# Mutating a minibinder against the putative isomerase YddE

This site on the putative isomerase YddE mixes nonpolar side chains, exposed loop backbone and charged residues. A binder has to cover the greasy patches while compensating any polar group it pulls away from water.

Target sequence: MQVTIVHACLRDGRGGSPTAVMEEAPLTDAERRRVPALAGTSHAVFVSAPEAALRFFTTEGELPACGHGTIAALAFLAEAQVHRTTLRTSRRTFTGRADQEKDHITASFDAGPVDLREPTAAELDLVLPALGAGVLTHGARVAAMGRPRLLIPVATRAALSALAPDFERLRAACDELGLLGCYVYSAPEHSGRVAARMFAPSIGVPEDVANANSTACLAAHLAGQGITVDMGDSLGSPATITAATRPGPTVVLGGTARIARTFQLP

Starting 77-residue minibinder: MRELRYRLLAVLYNHGRSISERASLREMIRYLEELIEFLEERVRRGDDDEDTREFIRRLKDLLREVREERMEEGEDD

Computed backbone of the complex, before any changes:
């Protein structure tokens, strides 16, 4: 079977999150779960081109949504000359678009809505100690686009880089609270530039290189002009995601991508 | 060593090597070695690009850090 590796959410034309993309085929879910390991990626995306349906898998199972996987799928479709489409997932339908550039593909899609609420003291008491020193004790929000996650500010990029979460403790807290994980972000620069790290231990993801869905949640929380978010530096895989709010509860997520190669799975 | 374990888990997961957070350091090292070999084999077959070569270098650096920390703690020779 043919697999295409897409580097989604590039940082200045390099890096990004490698993602396996395949045309949908009559596979079992067990077979779909094997693709990430065989491809050397965290995620696999299965695209039903006629219907523009997307399914997302990790080694742990199917996910209802994957933002960088959607960017990867849009890049894959752009190579097949599909530059605008209505995408379908198990959760929703939404518009996506991609423009072919000389060296990369620029893609974006409509996300949201994002539900926001204040965290409880109990939630913060369980989560903040697991993240360690350096996170701010105020300004956190719970944001849901699908599963809820905590958005937690830190004062500086240096404080963000220094975080070393207690993975087992964070997972236990998130499992107890029904949280996907924590998205920790630096104070926005005047340009809208932000650094962030996504910890999703409840689904077996200690840290995600790039997490577009959580970036959409941040954009909704900050409720201003668009943001450009740098992720993945802690893992040596720098990635950048853009997000901007639109009238209504819509967020436009964007990123650049490059198709690296195509190969056959055994 | 807790910080190195975290980095190992995150890197391995992001490249399709999901293992238990309770796995031994020896097991994590084995998975890291397997990932490096997987990538080196792809380079040998012509799936070579600068991002892949840079990533292999970073993984080898990580492996060296883990081995040095393990020896400083007296867990293995």
């Amino acid at each position: 079977m043919q697999v295409t590796i897409v580097h989604a959410c590039l940082r200045d034309g390099r890096g990004g999150s490698p993602t396996a993309v395949m045309e949908e085929a009559p596979l079992t879910d067990a077979e779909r779960r094997r693709v990430p390991a065989l491809a050397g990626t965290s995620h696999a995306v299965f695209v039903s081109a006629p219907e523009a349906a997307l399914r997302f898998f990790t080694t742990e199972g199917e996910l209802p949504a994957c933002g960088h996987g959607t960017i990867a799928a849009l890049a894959f479709l752009a190579e097949a000359q599909v530059h605008r489409t209505t995408l379908r997932t198990s959760r929703r339908t939404f518009t996506g678009r991609a423009d072919q550039e000389k060296d990369h593909i620029t893609a974006s899609f409509d996300a949201g809505p994002v539900d926001l609420r204040e965290p409880t003291a109990a939630e913060l008491d369980l989560v903040l100690p697991a993240l360690g020193a350096g996170v701010l004790t105020h300004g956190a929000r719970v944001a849901a686009m699908g599963r809820p996650r905590l958005l937690i500010p830190v004062a500086t990029r240096a404080a963000l880089s220094a975080l070393a979460p207690d993975f087992e403790r964070l997972r236990a807290a998130c499992d107890e609270l029904g949280l996907l994980g924590c998205y920790v972000y630096s104070a926005p620069e005047h340009s809208g530039r932000v650094a962030a790290r996504m910890f999703a231990p409840s689904i077996g993801v200690p840290e995600d290189v790039a997490n577009a869905n959580s970036t959409a949640c941040l954009a909704a929380h900050l409720a201003g002009q668009g943001i450009t978010v740098d992720m993945g530096d802690s893992l040596g895989s720098p990635a950048t995601i853009t997000a901007a709010t639109r009238p209504g509860p819509t967020v436009v997520l964007g990123g650049t991508a490059r198709i690296a190669r195509t190969f056959q799975l055994p | 060593m807790r910080e190195l374990r975290y980095r190992l888990l995150a890197v391995l997961y992001n490249h399709g090597r999901s293992i238990s957070e309770r796995a031994s350091l020896r097991e994590m090292i084995r998975y890291l070695e397997e990932l490096i070999e997987f990538l080196e084999e792809r380079v040998r077959r012509g799936d070579d690009d600068e991002d892949t070569r840079e990533f292999i270098r970073r993984l080898k650096d990580l492996l060296r850090e883990v081995r040095e920390e393990r020896m400083e703690e007296g867990e293995d020779d």

All structures and binding changes here come from computation, not experiment.

## Design 1: R2N/E3V/L9M

R2N/E3V/L9M leaves predicted affinity about the same. Near the binder's N terminus, N2 gives up a salt bridge to target D166, while V3 and M9 in helix 1 still touch target A164 and P206, respectively. The bridge seems dispensable, though effects could cancel. The starting design remains the current lead.

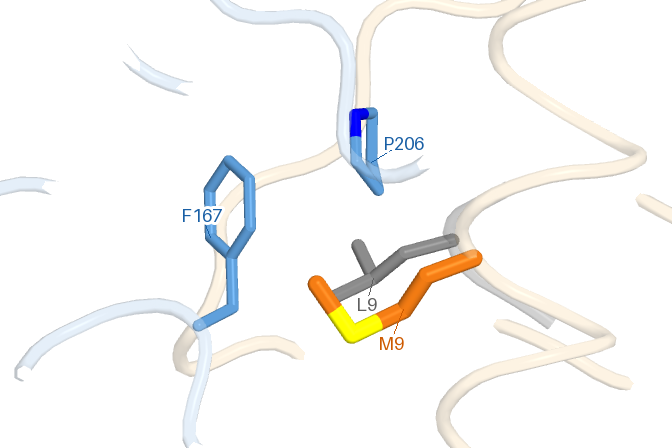
L9M near target F167 and P206, with the old side chain gray, the new one orange and target residues blue. These views use one predicted model apiece and draw its polar contacts as dashes; only those that persist from model to model count as bonds in the text.

## Design 2: A10R

A10R is expected to reduce affinity. In helix 1, A10 nestles against target P206, E207 and L235, and the mutant cannot be placed reliably. Arginine is probably too large for this spot, so alanine stays.

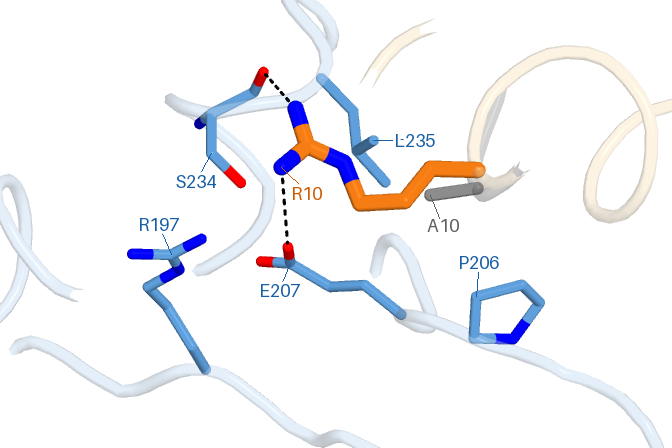
A10R beside target P206, E207 and L235.

## Design 3: E3D/Y13F/R42I

With E3D/Y13F/R42I, predicted affinity rises. In helix 1, D3 still touches target A164, while F13, lacking the hydroxyl, keeps target V205 but leaves S42 and P206. In helix 2, R42 hydrogen-bonds to the backbone of target A39 but sits near the like-charged R261; I42 instead rests against that arginine. Target R261 also trades its salt bridge with binder D47 for one with D49 and a hydrogen bond to T52.

Relief of repulsion is a plausible cause, but no mutation is tested alone. All three enter the current lead.

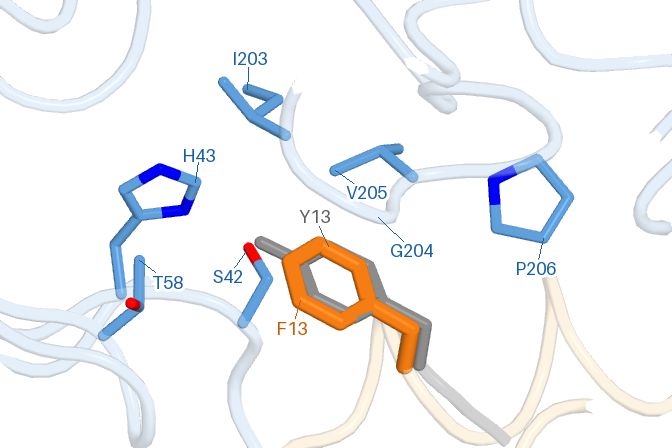
Y13F among target S42, V205 and P206.

## Design 4: V11E

V11E is computed to be unfavorable and is dropped. V11, in helix 1, lies against target L235, and the glutamate variant has no dependable binding mode. A carboxylate likely makes a poor partner for leucine.

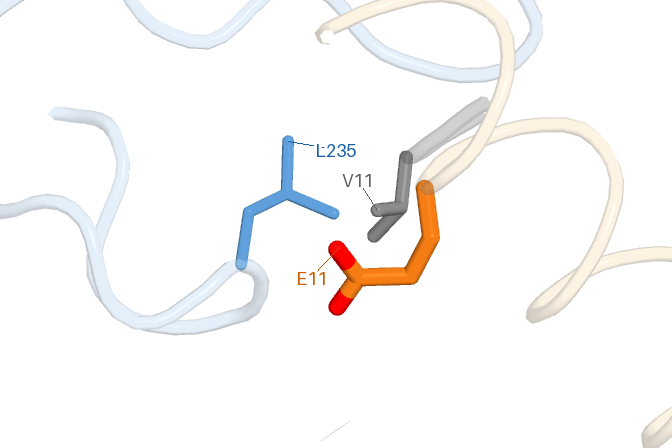
V11E next to target L235.

## Design 5: E50W

Predicted binding is essentially unchanged by E50W. Either side chain leans on target R14 from helix 3, and elsewhere binder H15 loses contact with target P18. The large ring finds no new partner, and E50 stays.

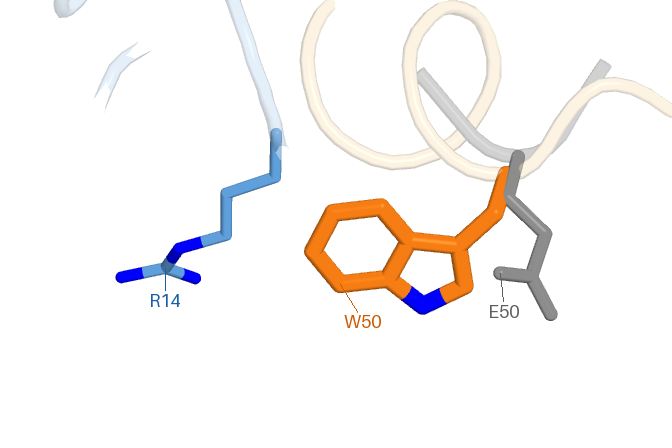
E50W alongside target R14.

## Design 6: R58F

R58F is expected to enhance affinity greatly. In helix 3, R58 touches target G236 and P238 and hydrogen-bonds to the G236 backbone; F58 covers target L235 and G236. Binder F55 now meets G236 too, and binder E54 pairs with target R14. Binder H15 loses its contacts with target P18 and G40, and binder D49 its salt bridge to target R261.

The ring may suit this leucine-glycine surface, or the benefit may lie in the surrounding rearrangement. R58F joins the current lead.

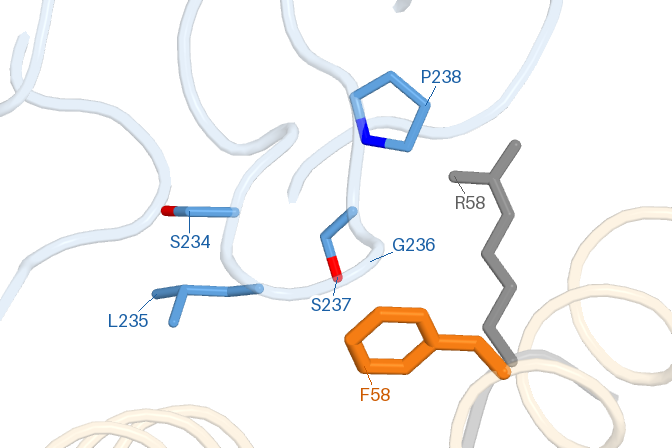
R58F by target L235, G236 and P238.

## Design 7: N14D

Predicted affinity falls sharply with N14D. At the end of helix 1, both residues share a backbone hydrogen bond with target S42, but only asparagine bonds to the backbone of target E207 and V209. Aspartate lacks the amide donor and brings negative charge near target D208, which together probably explain the loss. N14 stays.

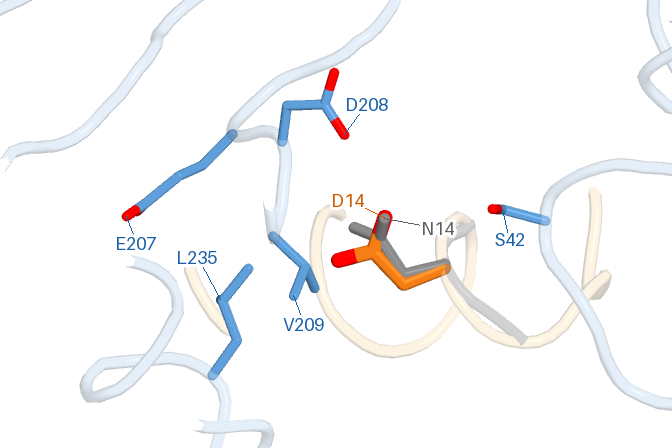
N14D amid target S42, E207, D208 and V209.

## Design 8: E54N

E54N is computed to be roughly neutral. Helix 3 loses its salt bridge to target R14, and N54 finds no lasting partner. Water may largely compensate for the broken pair. The current lead stands.

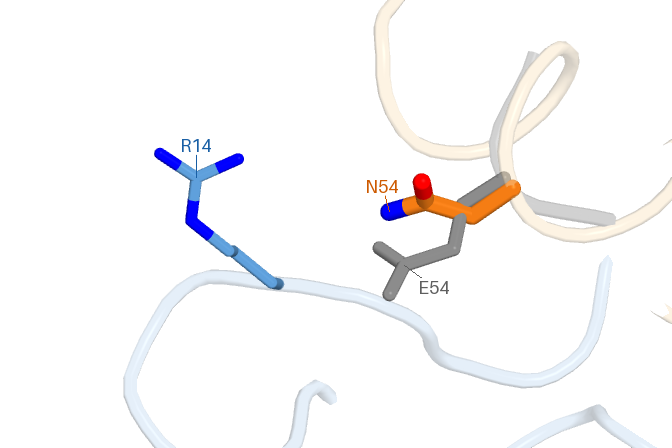
E54N near target R14.

## Design 9: V11I/H15N/D51E

Predicted binding is weaker with V11I/H15N/D51E. In helix 1, I11 retains target L235, and N15, like histidine, only grazes the target. In helix 3, E51 keeps the salt bridge to target R258 but loses the one to R14 and a hydrogen bond to the G15 backbone, while touching both. Binder D49 gains a hydrogen bond to target H7, and binder R17 loses one to target A37. The cost cannot be assigned to any one mutation, and none is kept.

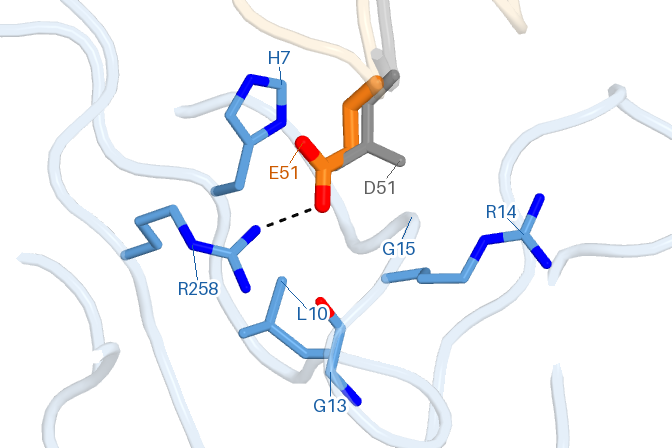
D51E near target R14, G15 and R258.

## Design 10: D51I

D51I is expected to help. Isoleucine gives up the salt bridges to target R14 and R258 and the hydrogen bond to G15, and settles against target H7, R14 and G15. Binder D49 gains a hydrogen bond to that histidine. Nonpolar contact seems to outweigh ion pairing here, perhaps because aspartate is costly to desolvate. This becomes the current lead.

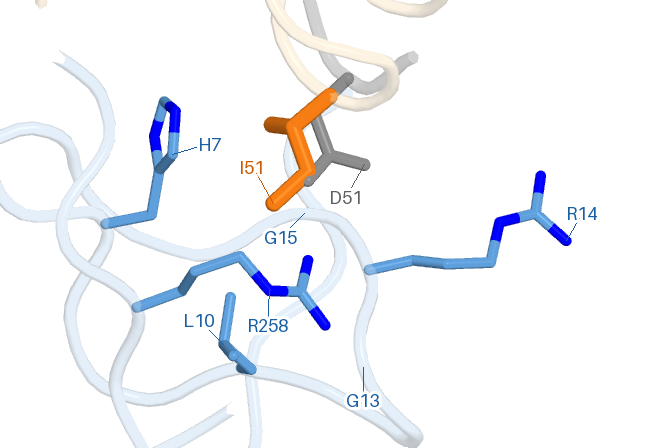
D51I among target H7, R14, G15 and R258.

## Design 11: Y6W

Y6W makes little difference to predicted affinity. In helix 1, Y6 touches target F167, while W6 also reaches P165, F199 and P206. The contacts do not explain why broader coverage brings no gain. Y6 stays.

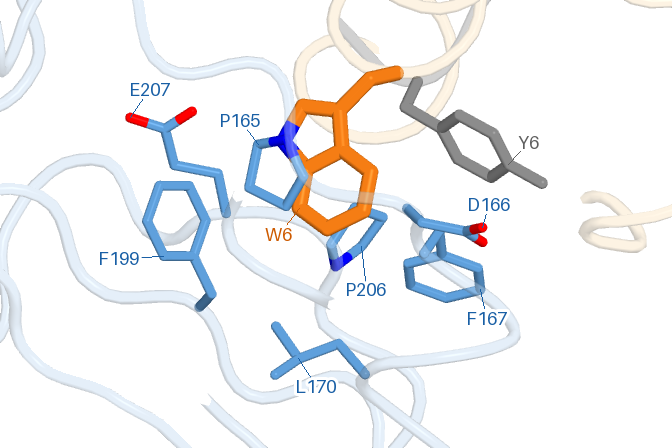
Y6W beside target P165, F167, F199 and P206.

## Design 12: Y6I/G16T/D49L

Y6I/G16T/D49L is computed to be highly unfavorable and is discarded. No trustworthy complex emerges. In the current lead, Y6 touches target F167, loop residue G16 pairs backbone to backbone with target T41, and loop residue D49 bonds to target H7. Threonine might distort a loop that needs glycine, but any of the three could be responsible.

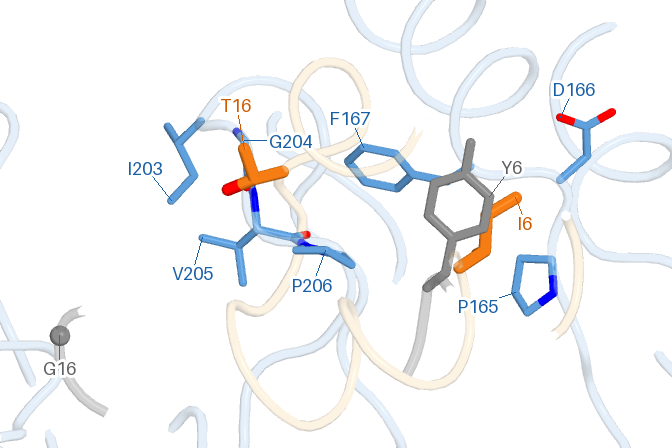
Y6I and G16T overlaid on the current lead's pose, with target F167, V205 and P206.

## Design 13: I51S

I51S is expected to hurt. Serine hydrogen-bonds to the backbone of target G15 but gives up the packing against H7, R14 and G15, and binder D49 loses its bond to target H7. This supports a role for nonpolar bulk, and I51 stays.

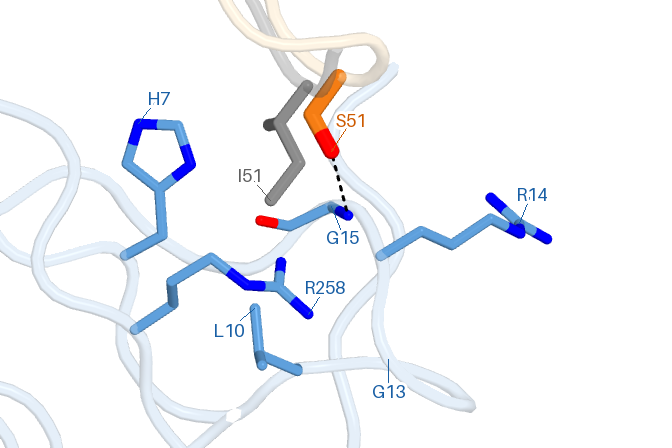
I51S near target H7, R14 and G15.

## Design 14: L9F/F38V/I51Y

With L9F/F38V/I51Y, predicted binding is much weaker. Binder F9 meets target P206 more fully than leucine does. Binder Y51 touches target H7, G15 and P18 and hydrogen-bonds to S237, but leaves R14, which pairs with binder E50. In helix 2, V38 loses phenylalanine's hold on target L38, A39 and G40, and elsewhere binder A10 slips off target E207. Shrinking position 38 or crowding position 51 could be the cause. The current lead is retained.

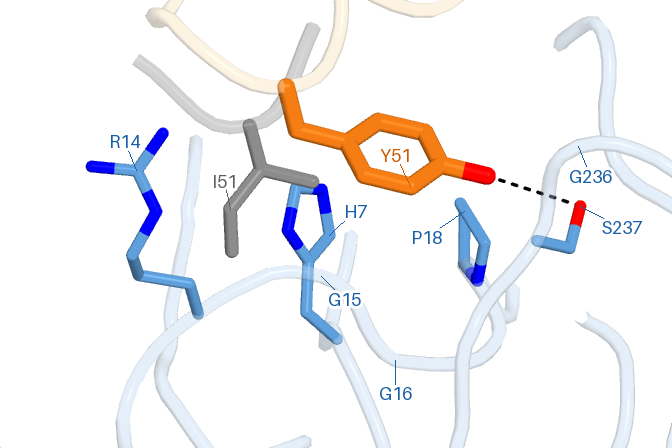
I51Y among target H7, G15, P18 and S237.

## Design 15: F58R

Predicted affinity holds about level with F58R. Arginine leaves target L235 and approaches the like-charged R14, but recovers its hydrogen bond to the G236 backbone. Among other shifts, binder F55 moves from target G236 to G15, binder F13 gains target T58, and binder N14 loses its bond to target E207.

The contacts do not settle why reversing a large gain costs so little. The value of F58 may depend on position 51, now isoleucine rather than aspartate. F58 stays.

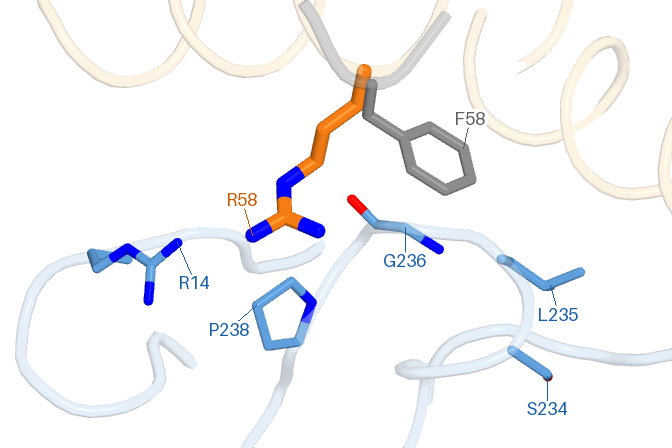
F58R near target R14, L235 and G236.

## The final design

The best design is Design 10, carrying E3D/Y13F/R42I/D51I/R58F. Its interface is confidently modelled, and its predicted binding is far stronger than that of the starting design.

Final sequence: MRDLRYRLLAVLFNHGRSISERASLREMIRYLEELIEFLEEIVRRGDDDEITREFIRFLKDLLREVREERMEEGEDD

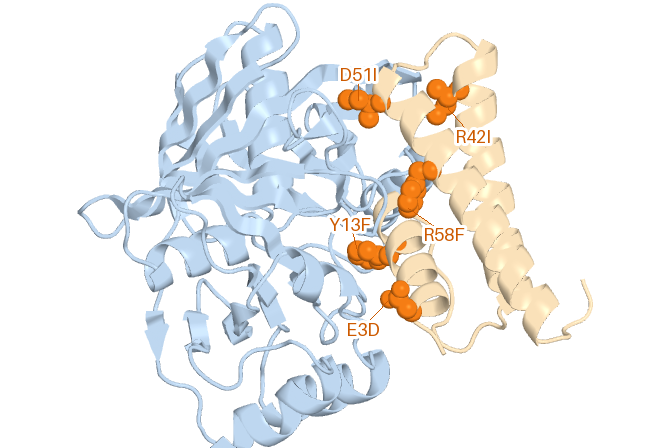
The final complex, with the target pale blue, the binder pale orange and mutated side chains as orange spheres.

## What YddE wants from a binder

In binder helix 1, the predictions favor a small residue at 10, a nonpolar one at 11 facing target L235, and asparagine at 14 to donate hydrogen bonds to the target backbone. Binder G16 and F38 look worth preserving, as do D3, F13 and I42, though that evidence comes from combined mutations.

In helix 3, they favor isoleucine at 51 over aspartate or serine. Phenylalanine suits 58, with a large advantage over arginine alongside D51 and little alongside I51.

They disfavor arginine at 10 and acids at 11 or 14. Tryptophan at 6 or 50 offers no clear predicted gain, and the salt bridge from binder E54 appears optional.